Mutations in a nanobody designed against ADP-ribosylation/crystallin J1

The target was ADP-ribosylation/crystallin J1 from Eubacteriales, of which the sequence used may represent a single domain. The binder was a 126-residue nanobody (VHH), numbered sequentially rather than by an antibody scheme.

Target sequence: MILYRPVGTKELELIKQSEYTKYPARLPEQPIFYPVLNEKYATEIAVWNAKYNDDHKGYVTKFEIDDEYFQHFDIHTVGASYQQEIWVLAQAMEKMHQHMIGKIQVICEIYVNNSVSIF

Starting nanobody: EVQLQASGGGLVQAGGSLRLSCAASGRTFFMGYMAWFRQAPGKEREFVTAISVRFGLTSYTDSVKGRFTISRDNAKNTVYLEMNSLKPEDTAVYYCATLMNRDNTRFRDEEAYNYWGQGTQVTVSS

Predicted structure:
């Protein structure tokens, strides 16, 4: 199952430090990692976050987990029909990484100036 | 691009209760956090409480724990602050604010917040 994660520059640097094998551990105040099922949705989030990031940058990352493991998650539709995500608890992050197929890929780099419209 | 409208302030005696509300309108889908801050006369504005928009996770400053409750009505894009056991020290202008970046962890830091309501006065008489 292919999943997407929009990230900022700081999170991308941590991914690079892991040699593209891990997303950063969750902070106590952010106990949920929520990758999305659709590249369009991931791109919308990355563009939105880039507007509000200090460096005006965002990135779309992509990773794969095996289908059997994916079946343990509920799919949450949080807006339009394509705006789907899963919710991975902080304590489940290590197991999610063990079920990854291959490495994390950076598929898009986004720079947003103050005049760019957001969908 | 988000407008915040706070209401529900007023005068109440110590030990009393008030309910504040803050309605968000505009481009609300990607909001990360909604929060309440307060500013007493002659003091700096301080964090009171926040709720994560997506997951409903709450955080409180220590002085209000057990007395104040933040909640969110997702259908109305509105947060509420239930204030119980009010003390004169709770007297302040209460501001609602929203943090738009969904991945920003600085939800206690007022400088991280992008849009602010006008504020509503809460006065607790002794």
């Amino acid at each position: 199952m292919i999943l997407y994660r929009p990230v900022g520059t700081k999170e991308l640097e941590l991914i690079k430090q892991s040699e593209y094998t891990k997303y950063p551990a969750r902070l106590p105040e952010q106990p949920i990692f929520y990758p999305v099922l659709n590249e369009k949705y991931a791109t919308e989030i990355a563009v939105w976050n880039a507007k509000y990031n200090d460096d005006h940058k965002g990135y779309v990352t992509k990773f794969e987990i095996d289908d059997e493991y994916f079946q343990h998650f509920d799919i949450h539709t949080v807006g339009a029909s394509y705006q789907q995500e899963i919710w991975v608890l902080a304590q489940a992050m290590e197991k999610m990484h063990q079920h990854m197929i291959g490495k994390i890929q950076v598929i898009c780099e986004i720079y947003v100036n103050n005049s760019v419209s957001i969908f | 691009e988000v407008q915040l409208q706070a209401s529900g302030g007023g005068l109440v005696q110590a030990g009393g209760s008030l309910r504040l509300s803050c309605a968000a309108s505009g481009r609300t889908f990607f909001m990360g956090y909604m929060a309440w801050f307060r500013q007493a006369p002659g003091k700096e504005r301080e964090f009171v409480t926040a709720i994560s928009v997506r997951f409903g996770l709450t955080s409180y400053t220590d002085s209000v724990k057990g007395r104040f409750t933040i909640s969110r009505d997702n259908a109305k894009n509105t947060v509420y602050l239930e204030m119980n056991s009010l003390k004169p020290e709770d007297t302040a202008v209460y501001y609602c604010a929203t943090l738009m970046n969904r991945d920003n962890t600085r939800f206690r830091d007022e400088e991280a917040y992008n849009y602010w309501g006008q504020g509503t006065q809460v006065t607790v008489s002794s």

The site on the target comprised a helical face running from Y41 to Y52, loop residues between R26 and Y34, further loop residues including D54, V78, Q83, E85 and W87, and the strand residues R5 and P6. All structures and binding effects described here were computed, and none is an experimental finding. Each mutant was made from, and compared with, the best design up to that point, termed the parent.

1. R102M replaced a CDR3 arginine that formed a salt bridge with target E85, lay against Y34 and made backbone hydrogen bonds to Y34 and N49. The mutation was predicted to strengthen binding, and the mutant became the parent. Methionine gave up the salt bridge and the bond to Y34, but kept the bond to N49 and nestled against both Y34 and I45. A flexible nonpolar chain probably suited this hydrophobic patch better than a charged one.

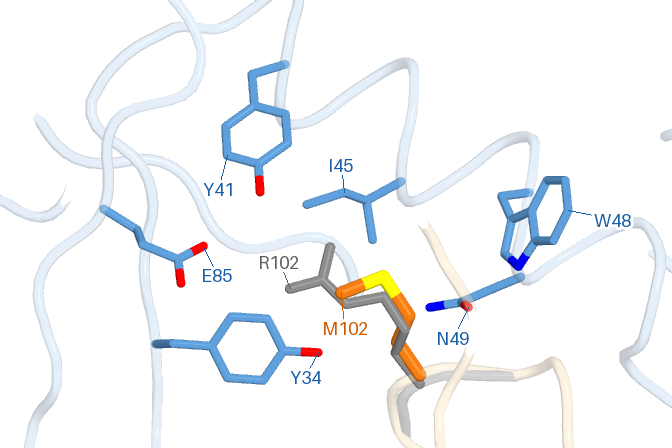
R102M with target Y34, I45, N49 and E85, showing the old side chain in gray, the new one in orange and target residues in blue. Each close-up shows one of several predicted models, with close polar atoms joined by dashes; a bond that most other predictions lack is treated as absent in the text.

2. N104S shortened a CDR3 asparagine that only grazed target Q30. This mutant came out ahead in the prediction and was adopted as the parent. The backbone of S104 hydrogen-bonded to Q30, and the neighbouring binder residue D103 gained contact with target Y34. The smaller side chain may have let the loop settle more favorably.

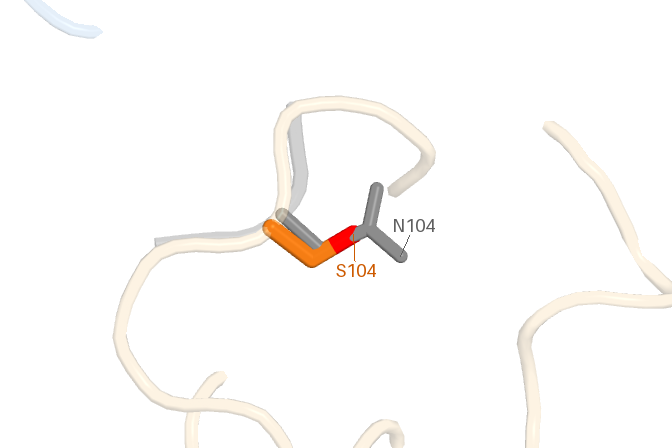
N104S, with no target residue near enough to be drawn.

3. R54L removed a CDR2 arginine that rested against target V78 and formed a salt bridge with E85. It was predicted to be severely damaging and was discarded. The mutant could not be placed reliably on the target, so its contacts were unknown. Leucine cannot pair with a carboxylate, and with R102 already gone, E85 was presumably left without a charged partner.

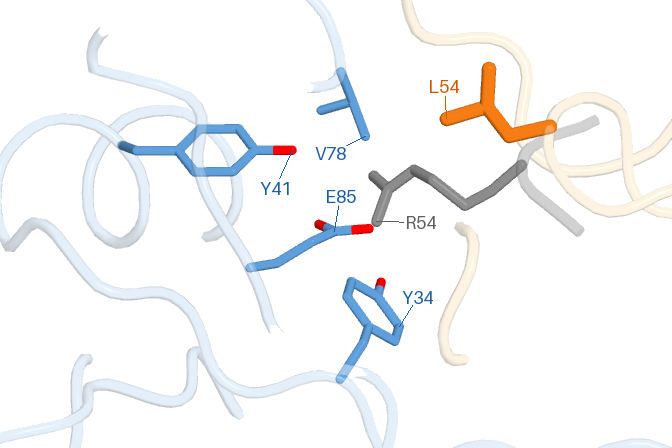
R54L laid onto the parent's pose, with target Y34, Y41, V78 and E85.

4. F29I altered a CDR1 phenylalanine that lay across target V78, G79 and Q83. The mutant fell far behind in the prediction and was dropped. Isoleucine left those residues for target W48, while in CDR3, D103 lost its contact with target Y34 and M102 regained a backbone bond to it. The short, beta-branched side chain may have fitted this loop position poorly.

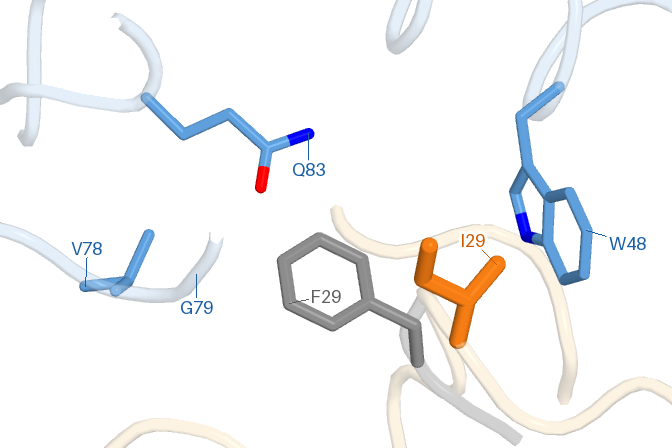
F29I with target W48, V78, G79 and Q83.

5. R27Y exchanged a CDR1 arginine in contact with target W48. The change was predicted to be harmless but brought no gain, and the parent was kept. Tyrosine leaned on W48 as well, suggesting that either an arginine's long chain or an aromatic ring could supply this contact.

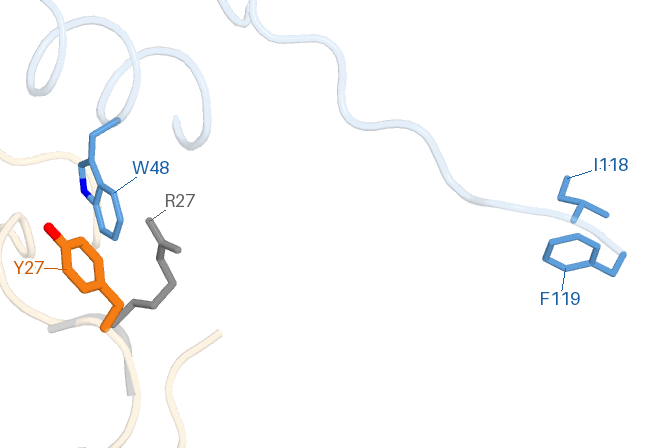
R27Y with target W48, I118 and F119.

6. R54Y put an aromatic ring in place of the CDR2 arginine that contacted target V78 and paired with E85. It was predicted to weaken binding greatly and was rejected. As with leucine, no dependable binding arrangement emerged. That neither an aliphatic nor a large, hydrogen-bonding aromatic residue could substitute pointed to a need for positive charge near E85.

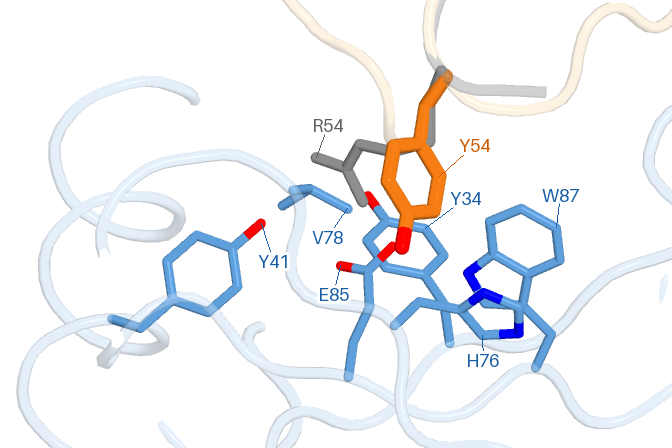
R54Y laid onto the parent's pose, with target Y41, V78, E85 and W87.

7. R106G removed the side chain of a CDR3 arginine that had only marginal contact with target D54. The mutation was predicted to be harmful and was not retained. Glycine made no consistent contact with the target. So faint an interaction did not fully explain the result, although lost attraction to D54 or a more flexible loop could have contributed.

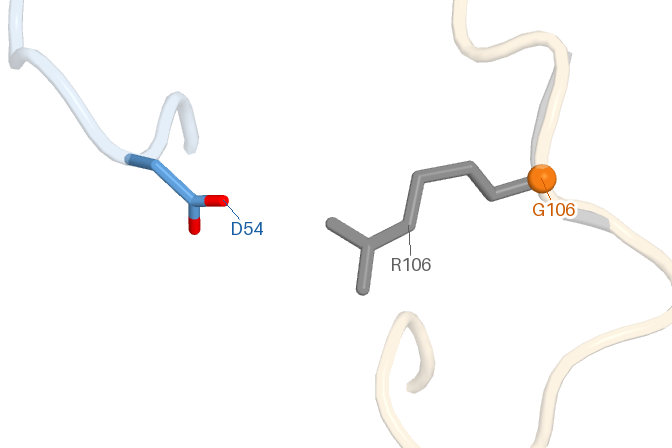
R106G with target D54.

8. L57W enlarged a CDR2 leucine that touched target P31. It was predicted to be highly advantageous, and this mutant became the parent. Tryptophan spread over target Q30, P31 and I32. Elsewhere, binder F29 lost contact with target V78 and G79, and binder T105 with Q30. The broad indole ring probably covered this proline-containing loop far more completely than leucine could, outweighing those losses.

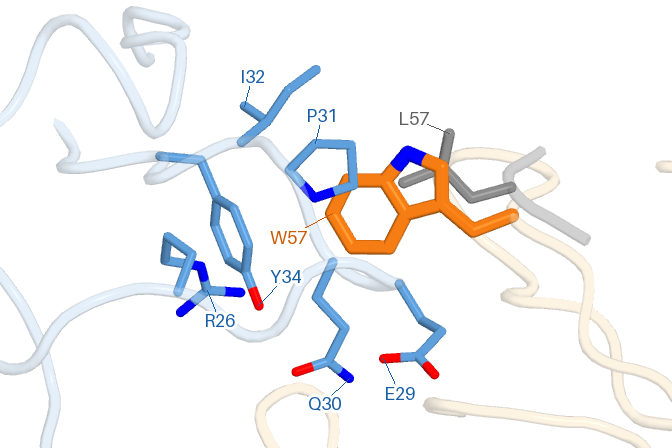
L57W with the target loop residues E29, Q30, P31 and I32.

9. T105I replaced a CDR3 threonine that sat against target L27. The prediction put the mutant level with the parent, which remained in place. Isoleucine kept the same contact, so its greater hydrophobicity apparently added little. Nearby, binder D103 lost its hydrogen bond to target N49, gained a salt bridge with R26 and came close to the similarly charged E11, changes that may have offset one another.

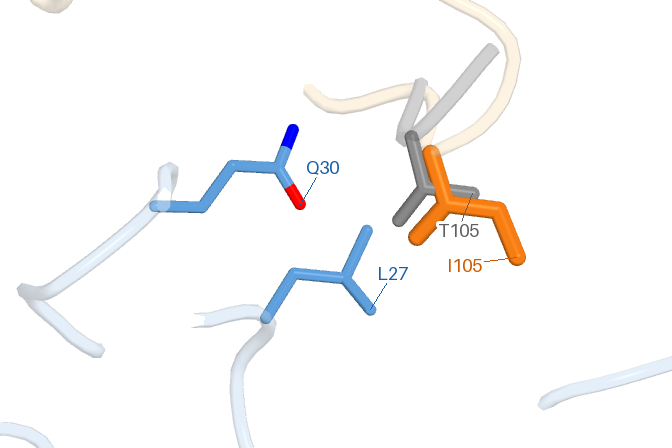
T105I with target L27 and Q30.

10. F30L changed a CDR1 phenylalanine that contacted Y41, E44, I45 and W48 on the target helix and made a backbone hydrogen bond to W48. The mutation was predicted to be tolerated, without benefit, and was not carried forward. Leucine lost Y41 and E44 but preserved the interactions with I45 and W48, which were perhaps the ones that mattered. Binder F29 also reached W48, and binder D103 again traded its bond to target N49 for a salt bridge with R26.

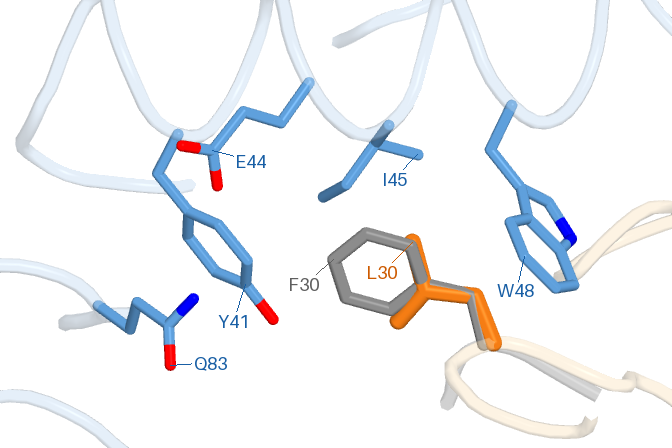
F30L with target Y41, E44, I45 and W48.

11. D103W replaced a CDR3 aspartate that formed a salt bridge with target R5, hydrogen-bonded to Y34 and N49, and lay against Y34. It was predicted to be very harmful and was discarded. Tryptophan contacted target P6, V7, G8, A46 and N49, but made none of the aspartate's polar bonds, and binder N101 lost contact with N49. The added surface apparently could not make up for the missing charge pair and hydrogen bonds.

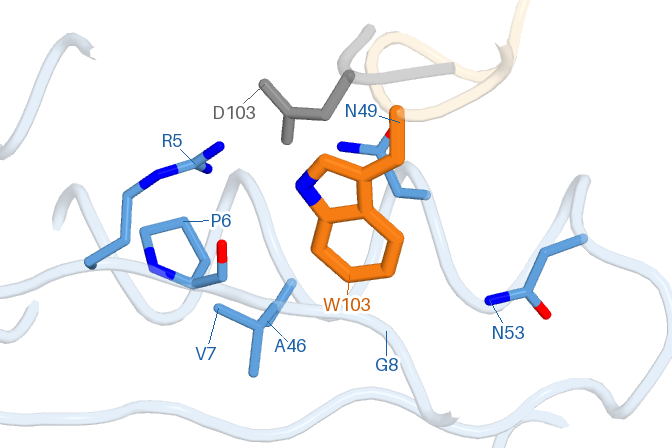
D103W with target R5, P6, V7, G8, A46 and N49.

12. D103L substituted a smaller nonpolar residue for the same aspartate, the partner of target R5, Y34 and N49. This mutant came out behind in the prediction, though by less than the tryptophan mutant, and was also dropped. Leucine lay against target R5, P6 and Y34 without the salt bridge or hydrogen bonds. Both results suggested a need for the carboxylate, with tryptophan's bulk perhaps adding a further penalty.

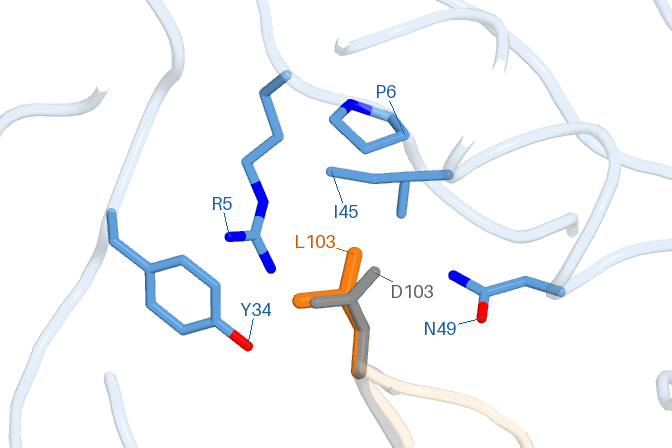
D103L with target R5, P6, Y34 and N49.

13. Y33R changed a CDR1 tyrosine that hydrogen-bonded to target Q30. Binding was predicted to weaken sharply, so the parent was kept. Arginine bonded to the backbone of target E29 instead, and binder F107 lost contact with Q30, among other shifts. The rigid tyrosine may have helped organize the binder around Q30 in a way that a flexible, charged chain could not.

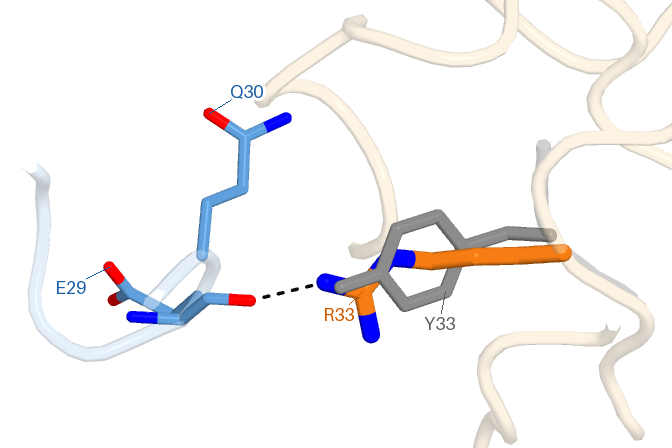
Y33R with target E29 and Q30.

14. F107N replaced a CDR3 phenylalanine that rested on target E29 and Q30. The mutation was predicted to be strongly damaging and was rejected. Asparagine hydrogen-bonded to Q30 but lost the ring's close contact with both residues. Although E29 and Q30 are polar, covering them with a broad, flat side chain seemed to be worth more than the new bond.

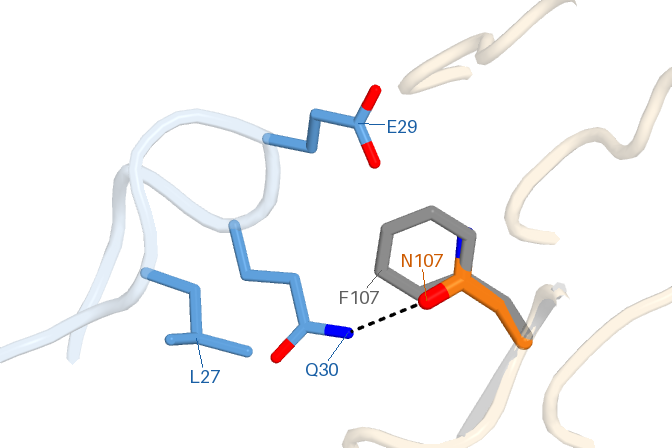
F107N with target L27, E29 and Q30.

15. W57M exchanged the CDR2 tryptophan that covered target Q30, P31 and I32. In the prediction the mutant finished far behind the parent, and tryptophan was retained. Methionine touched only P31, as the original leucine had. Binder F29 recovered target V78 and G79, and binder R54 hydrogen-bonded to target Y41, evidently without compensating. The position appeared to need a large ring rather than hydrophobicity alone.

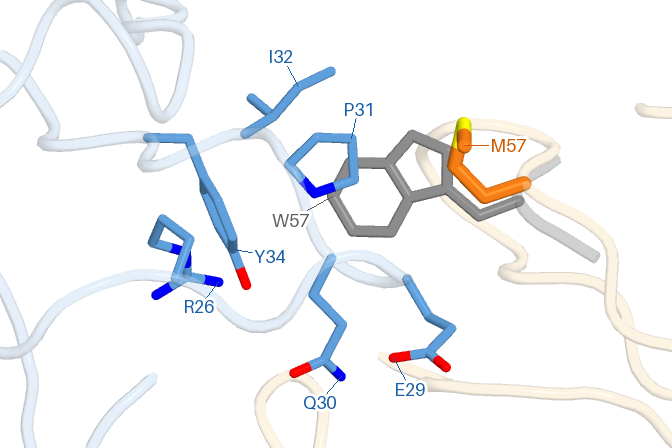
W57M with target Q30, P31 and I32.

16. F29L altered the CDR1 phenylalanine, which in this parent contacted only target Q83. It was predicted to be harmless, with no advantage, and was not adopted. Leucine turned to target W48, as isoleucine had, so that shift alone could not explain the predicted damage from F29I. Leucine's lack of beta-branching may have mattered, or F29 may have become less important once it had left V78 and G79. The differing parents left this unresolved.

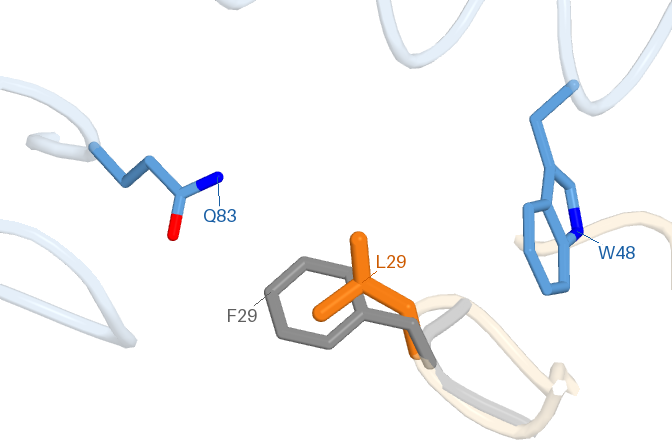
F29L with target W48 and Q83.

The best design overall was L57W/R102M/N104S. It came out far ahead of the starting nanobody in the prediction, and its interface was modelled with confidence.

Final nanobody: EVQLQASGGGLVQAGGSLRLSCAASGRTFFMGYMAWFRQAPGKEREFVTAISVRFGWTSYTDSVKGRFTISRDNAKNTVYLEMNSLKPEDTAVYYCATLMNMDSTRFRDEEAYNYWGQGTQVTVSS

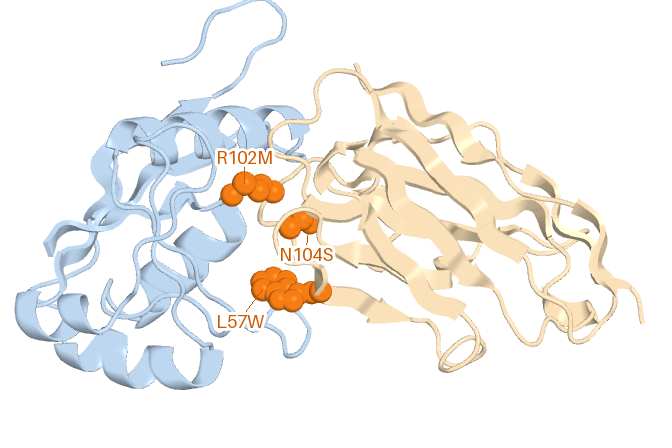
The final complex, with the target in pale blue, the binder in pale orange and the side chains changed by L57W/R102M/N104S as orange spheres.

The predictions favored aromatic coverage of the target's E29 to I32 loop, with tryptophan at binder position 57, phenylalanine at 107 and tyrosine at 33 bonding to Q30. They also favored methionine at binder position 102 against target Y34 and I45, and a small serine at 104. The charges worth keeping were binder R54 opposite target E85, binder D103 opposite target R5 and, less clearly explained, binder R106, which paired with target D54 in the final model. Binder positions 27, 30 and 105 accepted the substitutions tried without gain, as did 29 with leucine. Binder F55 against target I32, Y34 and W87, and binder M100, N101, N114 and Y115 along target W48 to N53, also formed part of the interface but were never varied. The predictions argued against uncharged replacements at binder positions 54 and 103, glycine at 106, isoleucine at 29 in the parent tested, and giving up the rings at 33, 57 or 107.